The target is the bacterial guanyl-specific ribonuclease Sa: MKVKFITRFFLFFATFLLSYNAFAFDSGALGVVSVNDLPREAQQTIAMIRQGGPFPYDKDGSVFGNYEKVLPQQKRGYYREYTVKTPRARNRGARRIITGGEKSKPREYYYTADHYRSFKRVME

The starting binder is a nanobody, numbered sequentially rather than by an antibody scheme: QVQLQESGGGLVQPGGSLRLSCAASGFTFDDDWMSWVRQAPGEGREWVSSIDDDDGDTFYAKSVKGRFTIARDNVKNTLYLLMDSLKSDDTAVYYCAKFTFSSFKGSTSWGQGTQVTVSS

Predicted complex (target, then binder):
């Protein structure tokens, strides 16, 4: 009974959704997600960030440049990336937490499941 | 309560090997991460290796990759660090650590540490 009309709904409202996508592409509005609704591994990553580790991936804590401007524009060094472990993946996978603010005391968290193509703002 | 007790440290010559053990009690091995962390004299703590108890994946710092092996024995409830090709730079107190989280909040439990000294 779930998701029966997702494809038909998408086709029926495609022009409206495309307008929203262009609007979101300008960084005007990101979707949101409750922290408790994130995948378990993403919640674990946030817990690791909050306590300062462990960070087993080489790129964890690296500056995220936001060059495609999917996130709100900020000074270089404002955003940092952390890997969300994908079970059974042979590599880092596509899932990340991005922090915004000071490295040791992030003010914002964003989640991507598609290798930085889209984000949701994490809300507590 | 989580309790962690390290052993197996000692004095060893460069190029030698040691096996560290961490006896663990007071928790269920479910989704927790177990780690080795070391602290050299006058230095901060440096992460060495981790194992994800859920799927057994292992991770290593660049400074030890290829020389150290983390392993876990679920029957003995014991975490190991097998250290080969030891160098003087590996001299440190080695701590066993358990990262536990509930939802998005986490805590770390630490052992007492075991001294490893690599000296000619």
């Amino acid at each position: 009974m779930k998701v029966k009309f997702i494809t038909r709904f998408f086709l029926f409202f495609a022009t409206f959704l495309l307008s929203y996508n262009a609007f979101a592409f300008d960084s005007g509005a990101l979707g949101v997600v409750s922290v408790n609704d994130l995948p378990r591994e993403a919640q674990q990553t946030i817990a690791m960030i909050r306590q300062g580790g462990p960070f087993p991936y080489d790129k964890d804590g690296s500056v995220f440049g936001n060059y495609e401007k999917v996130l709100p524009q900020q000074k270089r060094g404002y955003y940092r990336e952390y890997t969300v472990k994908t079970p059974r993946a042979r590599n880092r996978g596509a899932r990340r937490i991005i922090t915004g603010g000071e490295k040791s005391k992030p003010r914002e968290y964003y989640y991507t499941a598609d290798h930085y193509r889209s984000f949701k703002r994490v809300m507590e | 309560q989580v309790q962690l007790q390290e052993s197996g440290g000692g004095l060893v010559q460069p190029g030698g090997s040691l096996r560290l053990s961490c006896a663990a009690s007071g928790f269920t091995f479910d989704d927790d991460w177990m780690s080795w962390v070391r602290q050299a004299p006058g230095e901060g703590r440096e992460w060495v290796s981790s194992i994800d108890d859920d799927d057994g994946d292992t991770f290593y710092a660049k400074s030890v990759k290829g020389r150290f092996t983390i392993a876990r024995d679920n029957v003995k409830n014991t975490l190991y660090l097998l250290m080969d090709s030891l160098k003087s730079d590996d001299t440190a107190v080695y701590y066993c650590a358990k990262f536990t989280f509930s939802s998005f909040k986490g805590s770390t439990s630490w052992g007492q540490g075991t001294q490893v000294t690599v000296s000619s």

The site centres on a target helix running through Arg40, Gln44, Ala47, Met48 and Gln51, with Pro54, Pro56 and Lys85 in nearby loops. The nanobody lays Phe99, Phe101 and Phe104 of its CDR3 loop along the helix. Its Trp33, Trp47 and Phe59 gather around target Pro56, while Asp52, Asp55 and Asp57 in CDR2 pair with target Lys85.

All structures here are computed, and every verdict on binding is a prediction drawn from them, not a measurement. Each variant is built on the template, meaning the best design so far.

## Positions 35, 57, 99 and 103

What is the effect on binding of methionine in place of Ser35, glutamate in place of Asp57, aspartate in place of Phe99 and asparagine in place of Ser103?

Prediction: Strongly unfavourable, and the template stays. No reliable bound structure emerges. Phe99 normally rests against target Ala47, Met48, Gln51 and Pro54, a largely nonpolar patch where a charge could be costly, though any of the four substitutions may contribute.

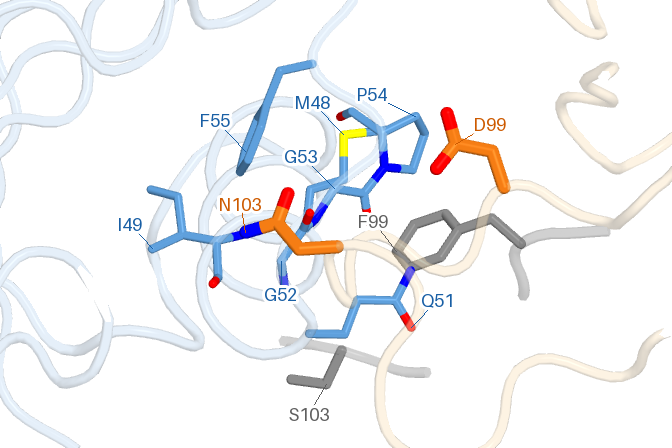
Aspartate in place of Phe99 and asparagine in place of Ser103, overlaid on the template's pose near target Met48, Gln51 and Pro54, with old side chains gray, new ones orange and target residues blue. In every panel, a dashed line is a polar contact in that particular model; the text follows the consensus of the predictions, so the two can differ.

## Positions 57 and 99

Is tyrosine in place of both Asp57 and Phe99 an improvement?

Prediction: No, a large regression, with no dependable binding arrangement. One tyrosine removes a charge that pairs with target Lys85, and the other brings a hydroxyl toward the patch around target Met48. Either could be responsible.

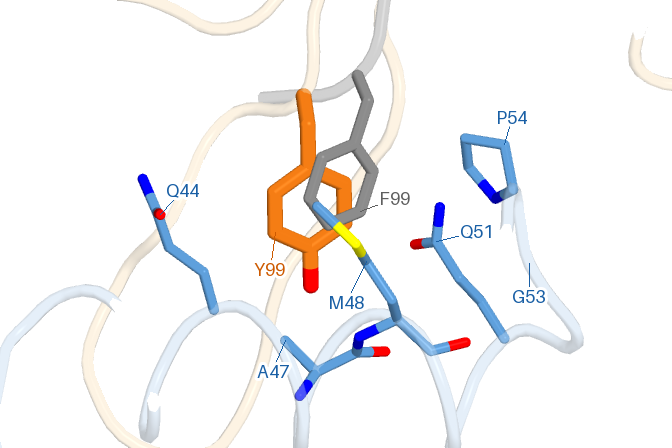
Tyrosine in place of Phe99, near target Ala47, Met48, Gln51 and Pro54.

## Position 30

How does glycine in place of Asp30 stack up against the template?

Prediction: Ahead of it, and this becomes the template. Neither residue at this CDR1 position holds a steady contact with the target. Binder Asp31 even loses its salt bridge to target Arg40, and binder Trp33 its hydrogen bond to target Gln44, so the contacts do not explain the gain.

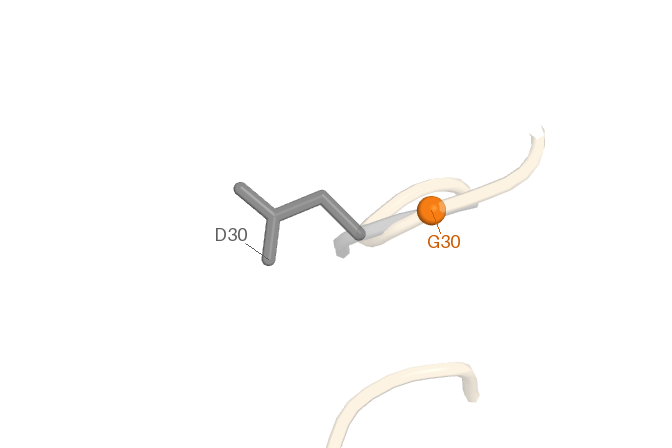
Glycine in place of Asp30, with no target residue close enough to draw.

## Positions 99 and 104

Good or bad for binding: isoleucine in place of Phe99 and valine in place of Phe104?

Prediction: Neither, so the template stays. Ile99 trades target Ala47, Met48 and Gln51 for Pro54. Val104 keeps target Val35 and Ile46 and adds Gln43, but no longer reaches Arg50 or Glu124. Smaller hydrophobic side chains appear adequate here.

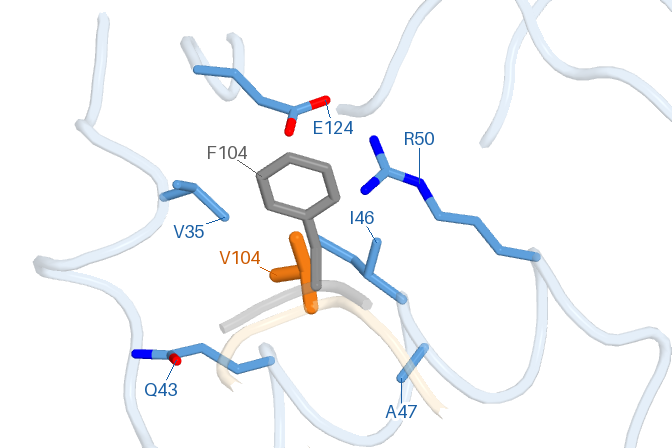
Valine in place of Phe104, near target Val35, Gln43, Ile46 and Arg50.

## Position 105

What does serine in place of Lys105 do to binding?

Prediction: Binding suffers, and the variant is set aside. Both side chains only graze the target near Ala47. The cost may be indirect: although some contacts form elsewhere, binder Trp33 loses its packing against target Gln44, and binder Phe101 against target Arg40 and Gln43.

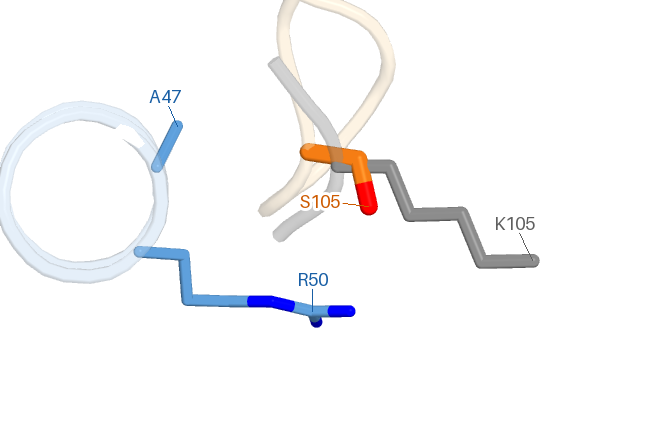
Serine in place of Lys105, near target Ala47 and Arg50.

## Positions 99, 104, 105 and 106

Does binding improve with isoleucine in place of Phe99, valine in place of Phe104, serine in place of Lys105 and alanine in place of Gly106?

Prediction: Yes, and all four enter the template. Gly106 only brushes target Ala47 and Gln51, whereas alanine settles against both. Ile99 meets target Met48 and Pro54, and Val104 meets target Val35, Gln43 and Ile46. Alanine is the one untried ingredient, and its methyl may fill a small gap, but the gain belongs to the combination.

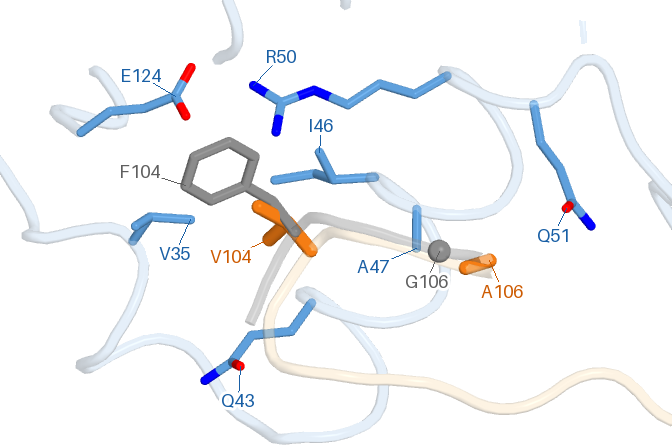
Valine in place of Phe104 and alanine in place of Gly106, near target Val35, Ile46, Ala47 and Gln51.

## Position 104

How does serine in place of Val104 compare with the template?

Prediction: Behind it, so valine stays. Serine keeps target Ile46 and hydrogen-bonds to target Arg50, but gives up packing against Val35 and Gln43. Polar bonds that compete with water probably cannot repay the lost nonpolar contact.

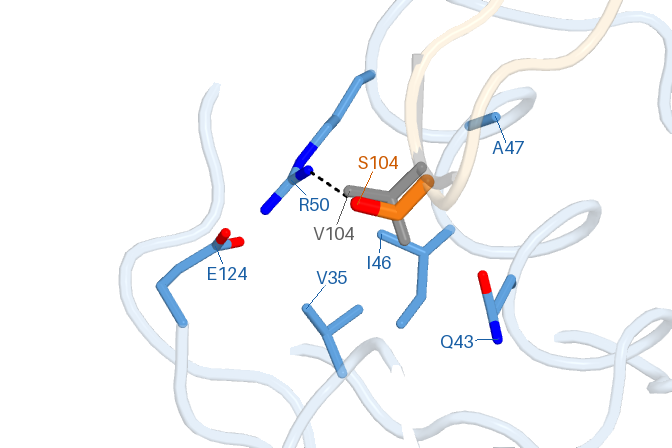
Serine in place of Val104, near target Val35, Gln43, Ile46 and Arg50.

## Position 99

Is phenylalanine in place of Ile99 good or bad for binding?

Prediction: Bad, so isoleucine stays. The restored ring touches target Gln51 and Pro54 but misses Met48, and binder Ala106 loses its contact with target Gln51. The ring may compete with alanine for that space, so isoleucine's advantage could depend on the surrounding loop.

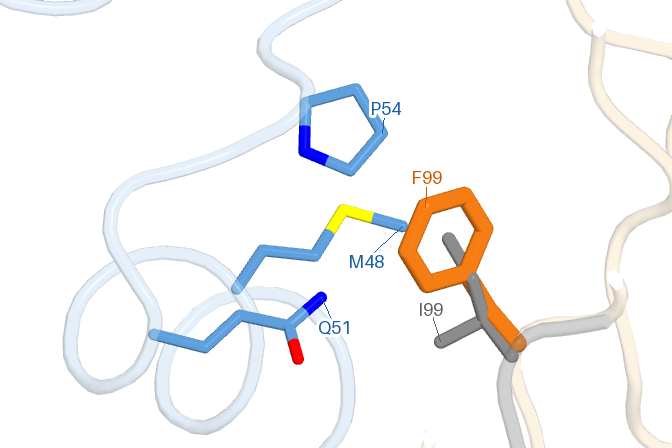
Phenylalanine in place of Ile99, near target Met48, Gln51 and Pro54.

## Positions 54 and 101

How is binding affected by glutamate in place of Asp54 and histidine in place of Phe101?

Prediction: It suffers badly, and no convincing complex forms. Asp54 pairs with target Arg40 close to the like-charged Glu41, a balance that a longer acid might upset. Phe101 covers target Gln44, Ala47 and Met48, where the more polar histidine may fit poorly. The two effects cannot be separated.

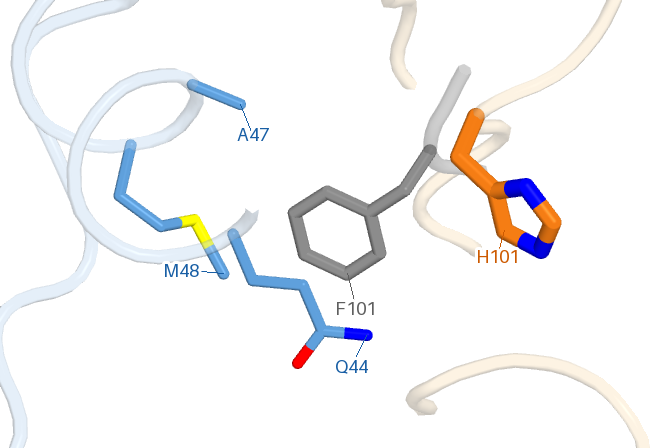
Histidine in place of Phe101, overlaid on the template's pose near target Gln44, Ala47 and Met48.

## Positions 33, 52, 55 and 101

Is a variant with valine in place of Trp33, glutamine in place of both Asp52 and Phe101, and tyrosine in place of Asp55 an improvement?

Prediction: No, a steep regression, leaving the nanobody's placement uncertain. It removes rings that flank target Met48 along with acids that pair with target Lys85, probably weakening both packing and charge attraction.

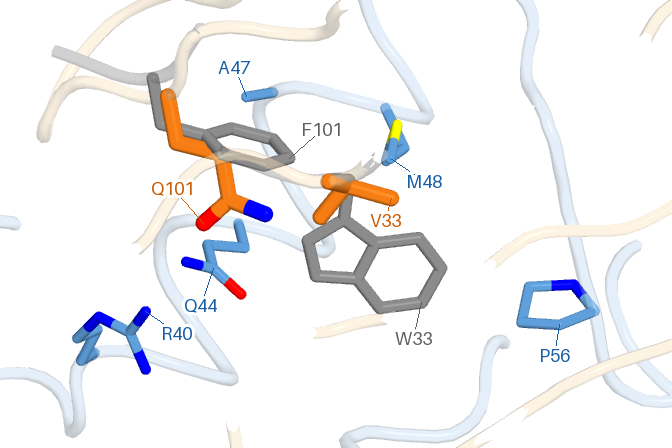
Glutamine in place of Phe101 and valine in place of Trp33, overlaid on the template's pose near target Gln44, Met48 and Pro56.

## Position 106

Where does threonine in place of Ala106 stand against the template?

Prediction: Far behind it. Threonine keeps alanine's contacts with target Ala47 and Gln51 and adds a hydrogen bond to Gln51, so the contacts alone do not account for the drop. A branched side chain may be too bulky this close to the helix.

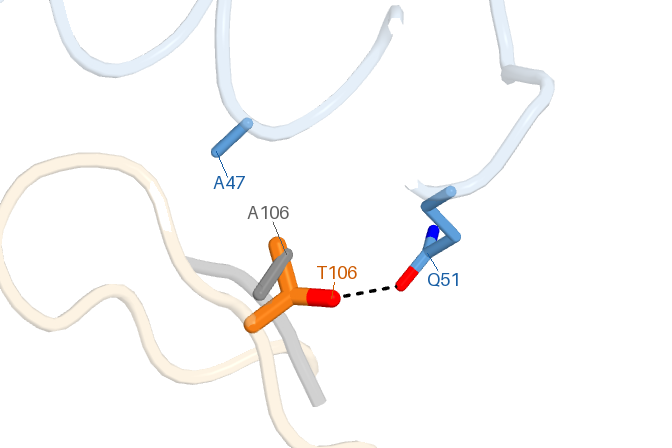
Threonine in place of Ala106, near target Ala47 and Gln51.

## Positions 103, 104, 105 and 108

Good or bad for binding: leucine in place of both Ser103 and Ser105, glutamate in place of Val104 and histidine in place of Thr108?

Prediction: Very bad, with no trustworthy bound structure. The serines hardly engage the target, but Val104 sits against target Val35 and Ile46, unlikely partners for a charge. Thr108's hydrogen bond to target Gln51 is also at risk. No single cause is isolated.

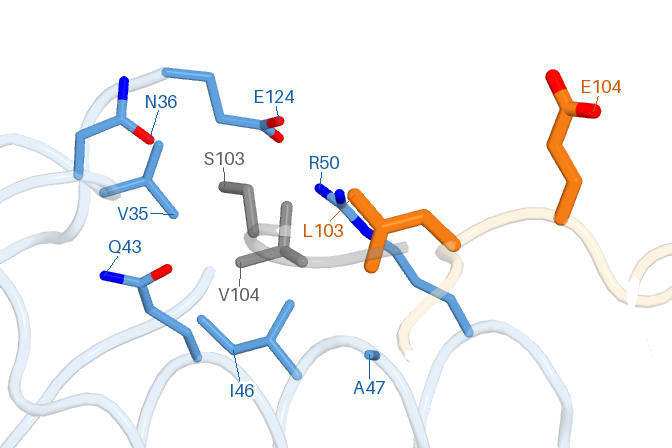
Leucine in place of Ser103 and glutamate in place of Val104, overlaid on the template's pose near target Val35, Gln43 and Ile46.

## Positions 33, 54, 57 and 105

What is the effect of serine in place of Trp33, asparagine in place of Asp54, valine in place of Asp57 and phenylalanine in place of Ser105?

Prediction: Very unfavourable, and the nanobody finds no clear position. Serine is probably too small to span target Met48 and Pro56 as tryptophan does, and the replaced aspartates take with them salt bridges to target Arg40 and Lys85. The new bulk at binder position 105 may also matter.

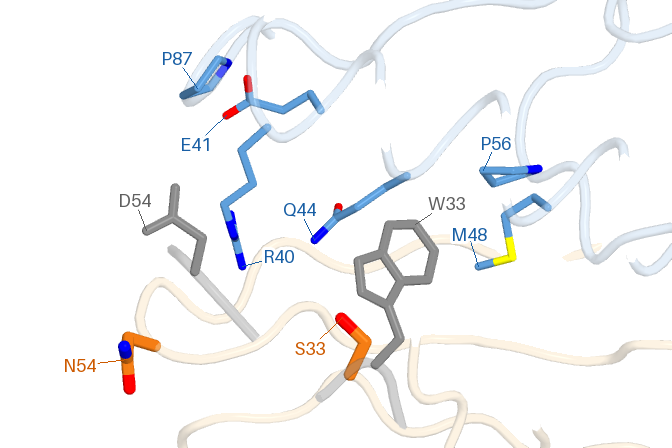
Serine in place of Trp33 and asparagine in place of Asp54, overlaid on the template's pose near target Arg40, Met48 and Pro56.

## Position 101

Does tyrosine in place of Phe101 improve binding?

Prediction: No, it is a large regression. One added hydroxyl is enough to leave the complex poorly defined. Phenylalanine lies against target Gln44, Ala47 and Met48, and that pocket may offer the hydroxyl neither room nor a hydrogen-bond partner. The earlier variants with histidine and glutamine here are consistent with a need for a nonpolar ring.

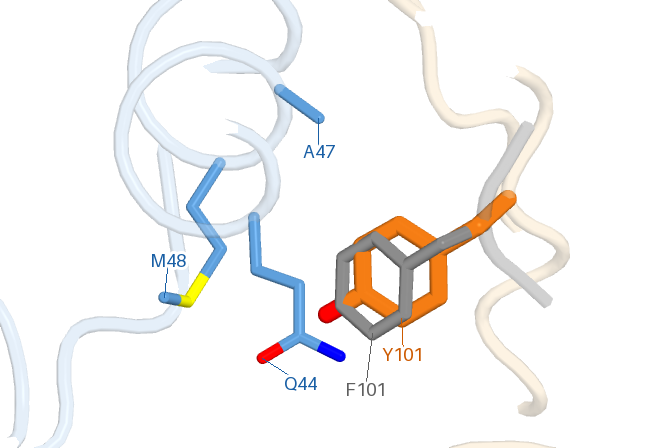
Tyrosine in place of Phe101, near target Gln44, Ala47 and Met48.

## Position 55

How does leucine in place of Asp55 measure up to the template?

Prediction: Roughly level, so aspartate stays. Leucine gives up a salt bridge to target Lys85 and a hydrogen bond to the backbone of target Arg88, and leans on target Pro87 instead. That packing may compensate, especially with binder Asp52 and Asp57 still paired to the lysine.

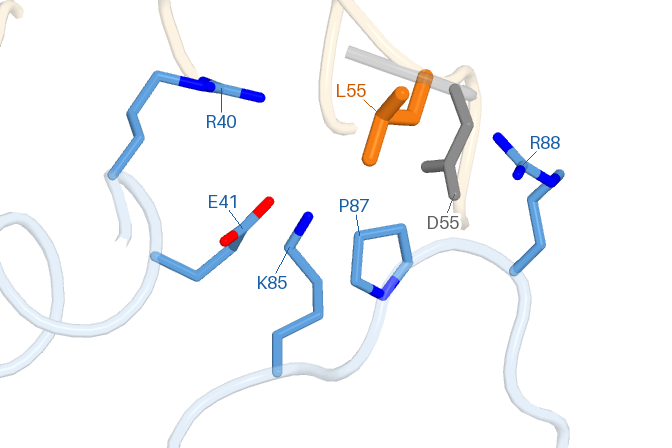
Leucine in place of Asp55, near target Lys85, Pro87 and Arg88.

## Positions 52, 55, 103 and 106

Is it good or bad to have glutamine in place of Asp52, tryptophan in place of Asp55, tyrosine in place of Ser103 and isoleucine in place of Ala106?

Prediction: Very bad, with no settled binding arrangement. Acids facing target Lys85 disappear, and larger side chains arrive beside the helix. Isoleucine is branched like the threonine tried at 106, which makes it a plausible but unproven contributor.

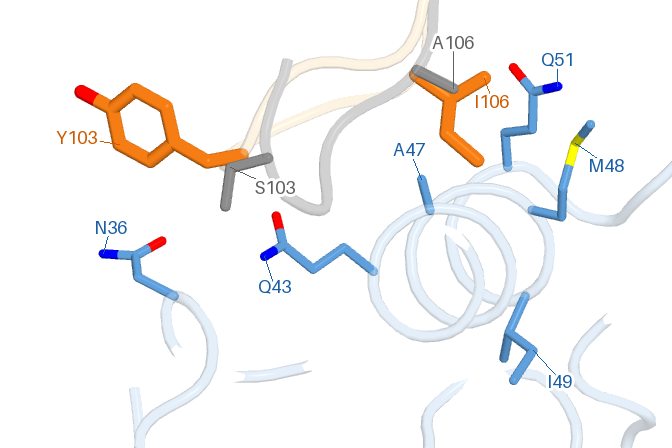
Tyrosine in place of Ser103 and isoleucine in place of Ala106, overlaid on the template's pose near target Gln43, Ala47 and Gln51.

## Positions 31 and 103

How does binding respond to asparagine in place of Asp31 and glycine in place of Ser103?

Prediction: It improves, and both join the template. Asp31 has no lasting target contact at this stage, whereas asparagine's amide hydrogen-bonds to target Gln44. Glycine, like serine, only skims the helix, though it may ease the turn of CDR3. Either substitution could supply the gain.

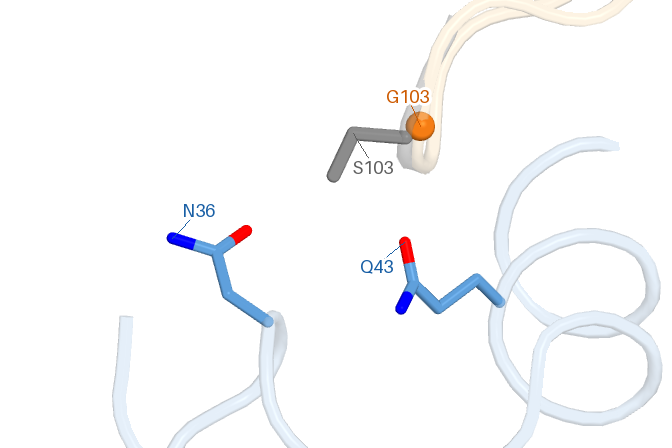
Glycine in place of Ser103, near target Asn36 and Gln43.

## Position 103

Is threonine in place of Gly103 an improvement?

Prediction: No, binding is about the same, and glycine stays. Both residues make only glancing contact around target Gln43 and Gln44. Elsewhere, binder Asp52 gains a salt bridge to target Arg40 while binder Asp57 loses packing against target Lys85, shifts that may offset each other.

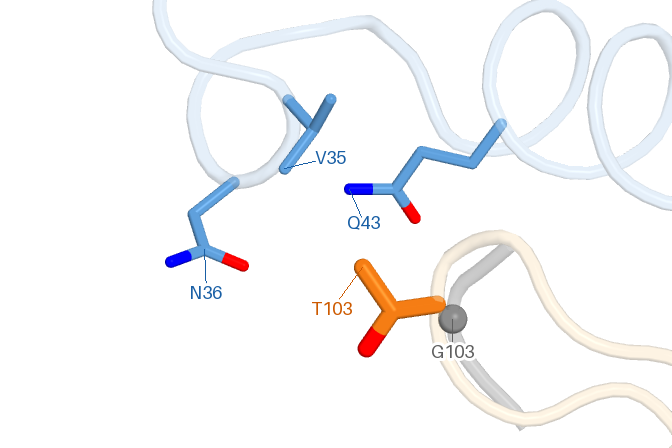
Threonine in place of Gly103, near target Val35, Asn36 and Gln43.

## What this target wants

The best design, predicted to bind far better than the start, is: QVQLQESGGGLVQPGGSLRLSCAASGFTFGNDWMSWVRQAPGEGREWVSSIDDDDGDTFYAKSVKGRFTIARDNVKNTLYLLMDSLKSDDTAVYYCAKITFSGVSASTSWGQGTQVTVSS

It carries Gly30, Asn31, Ile99, Gly103, Val104, Ser105 and Ala106 as its substitutions.

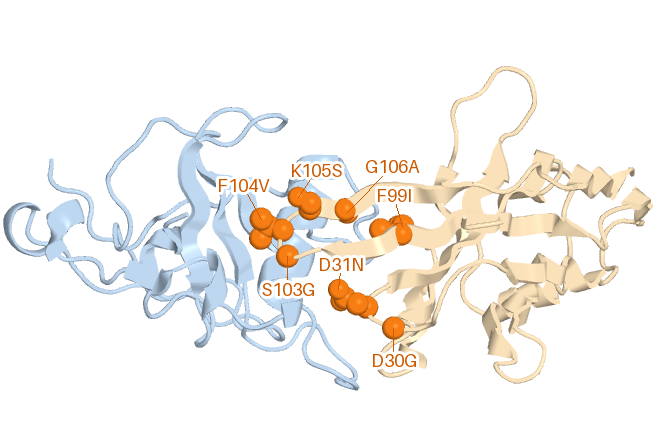
The whole final complex, with the target pale blue, the binder pale orange and side chains that differ from the start as orange spheres.

Along the target helix, the predictions favor closely fitted nonpolar side chains in CDR3: isoleucine at 99 against target Met48 and Pro54, phenylalanine at 101 over Gln44, Ala47 and Met48, valine at 104 beside Val35 and Ile46, and alanine at 106 against Ala47 and Gln51. Binder Asn31 and Thr108 add hydrogen bonds to target Gln44 and Gln51, while position 103 accepts either glycine or threonine.

Beside the helix, the favored design keeps Trp33, Trp47 and Phe59 around target Pro56, Asp54 at target Arg40, and Asp52, Asp55 and Asp57 at target Lys85. Of these binder residues, only Asp55 is tested alone, and leucine is predicted to serve about as well there.

The predictions argue against tyrosine at 101, threonine at 106, serine at 104 and, in the remodelled loop, phenylalanine at 99. Less directly, they warn against acids at 99 or 104 and against stripping several rings and aspartates at once. On this surface, an extra hydrogen bond is not expected to make up for a poorer fit.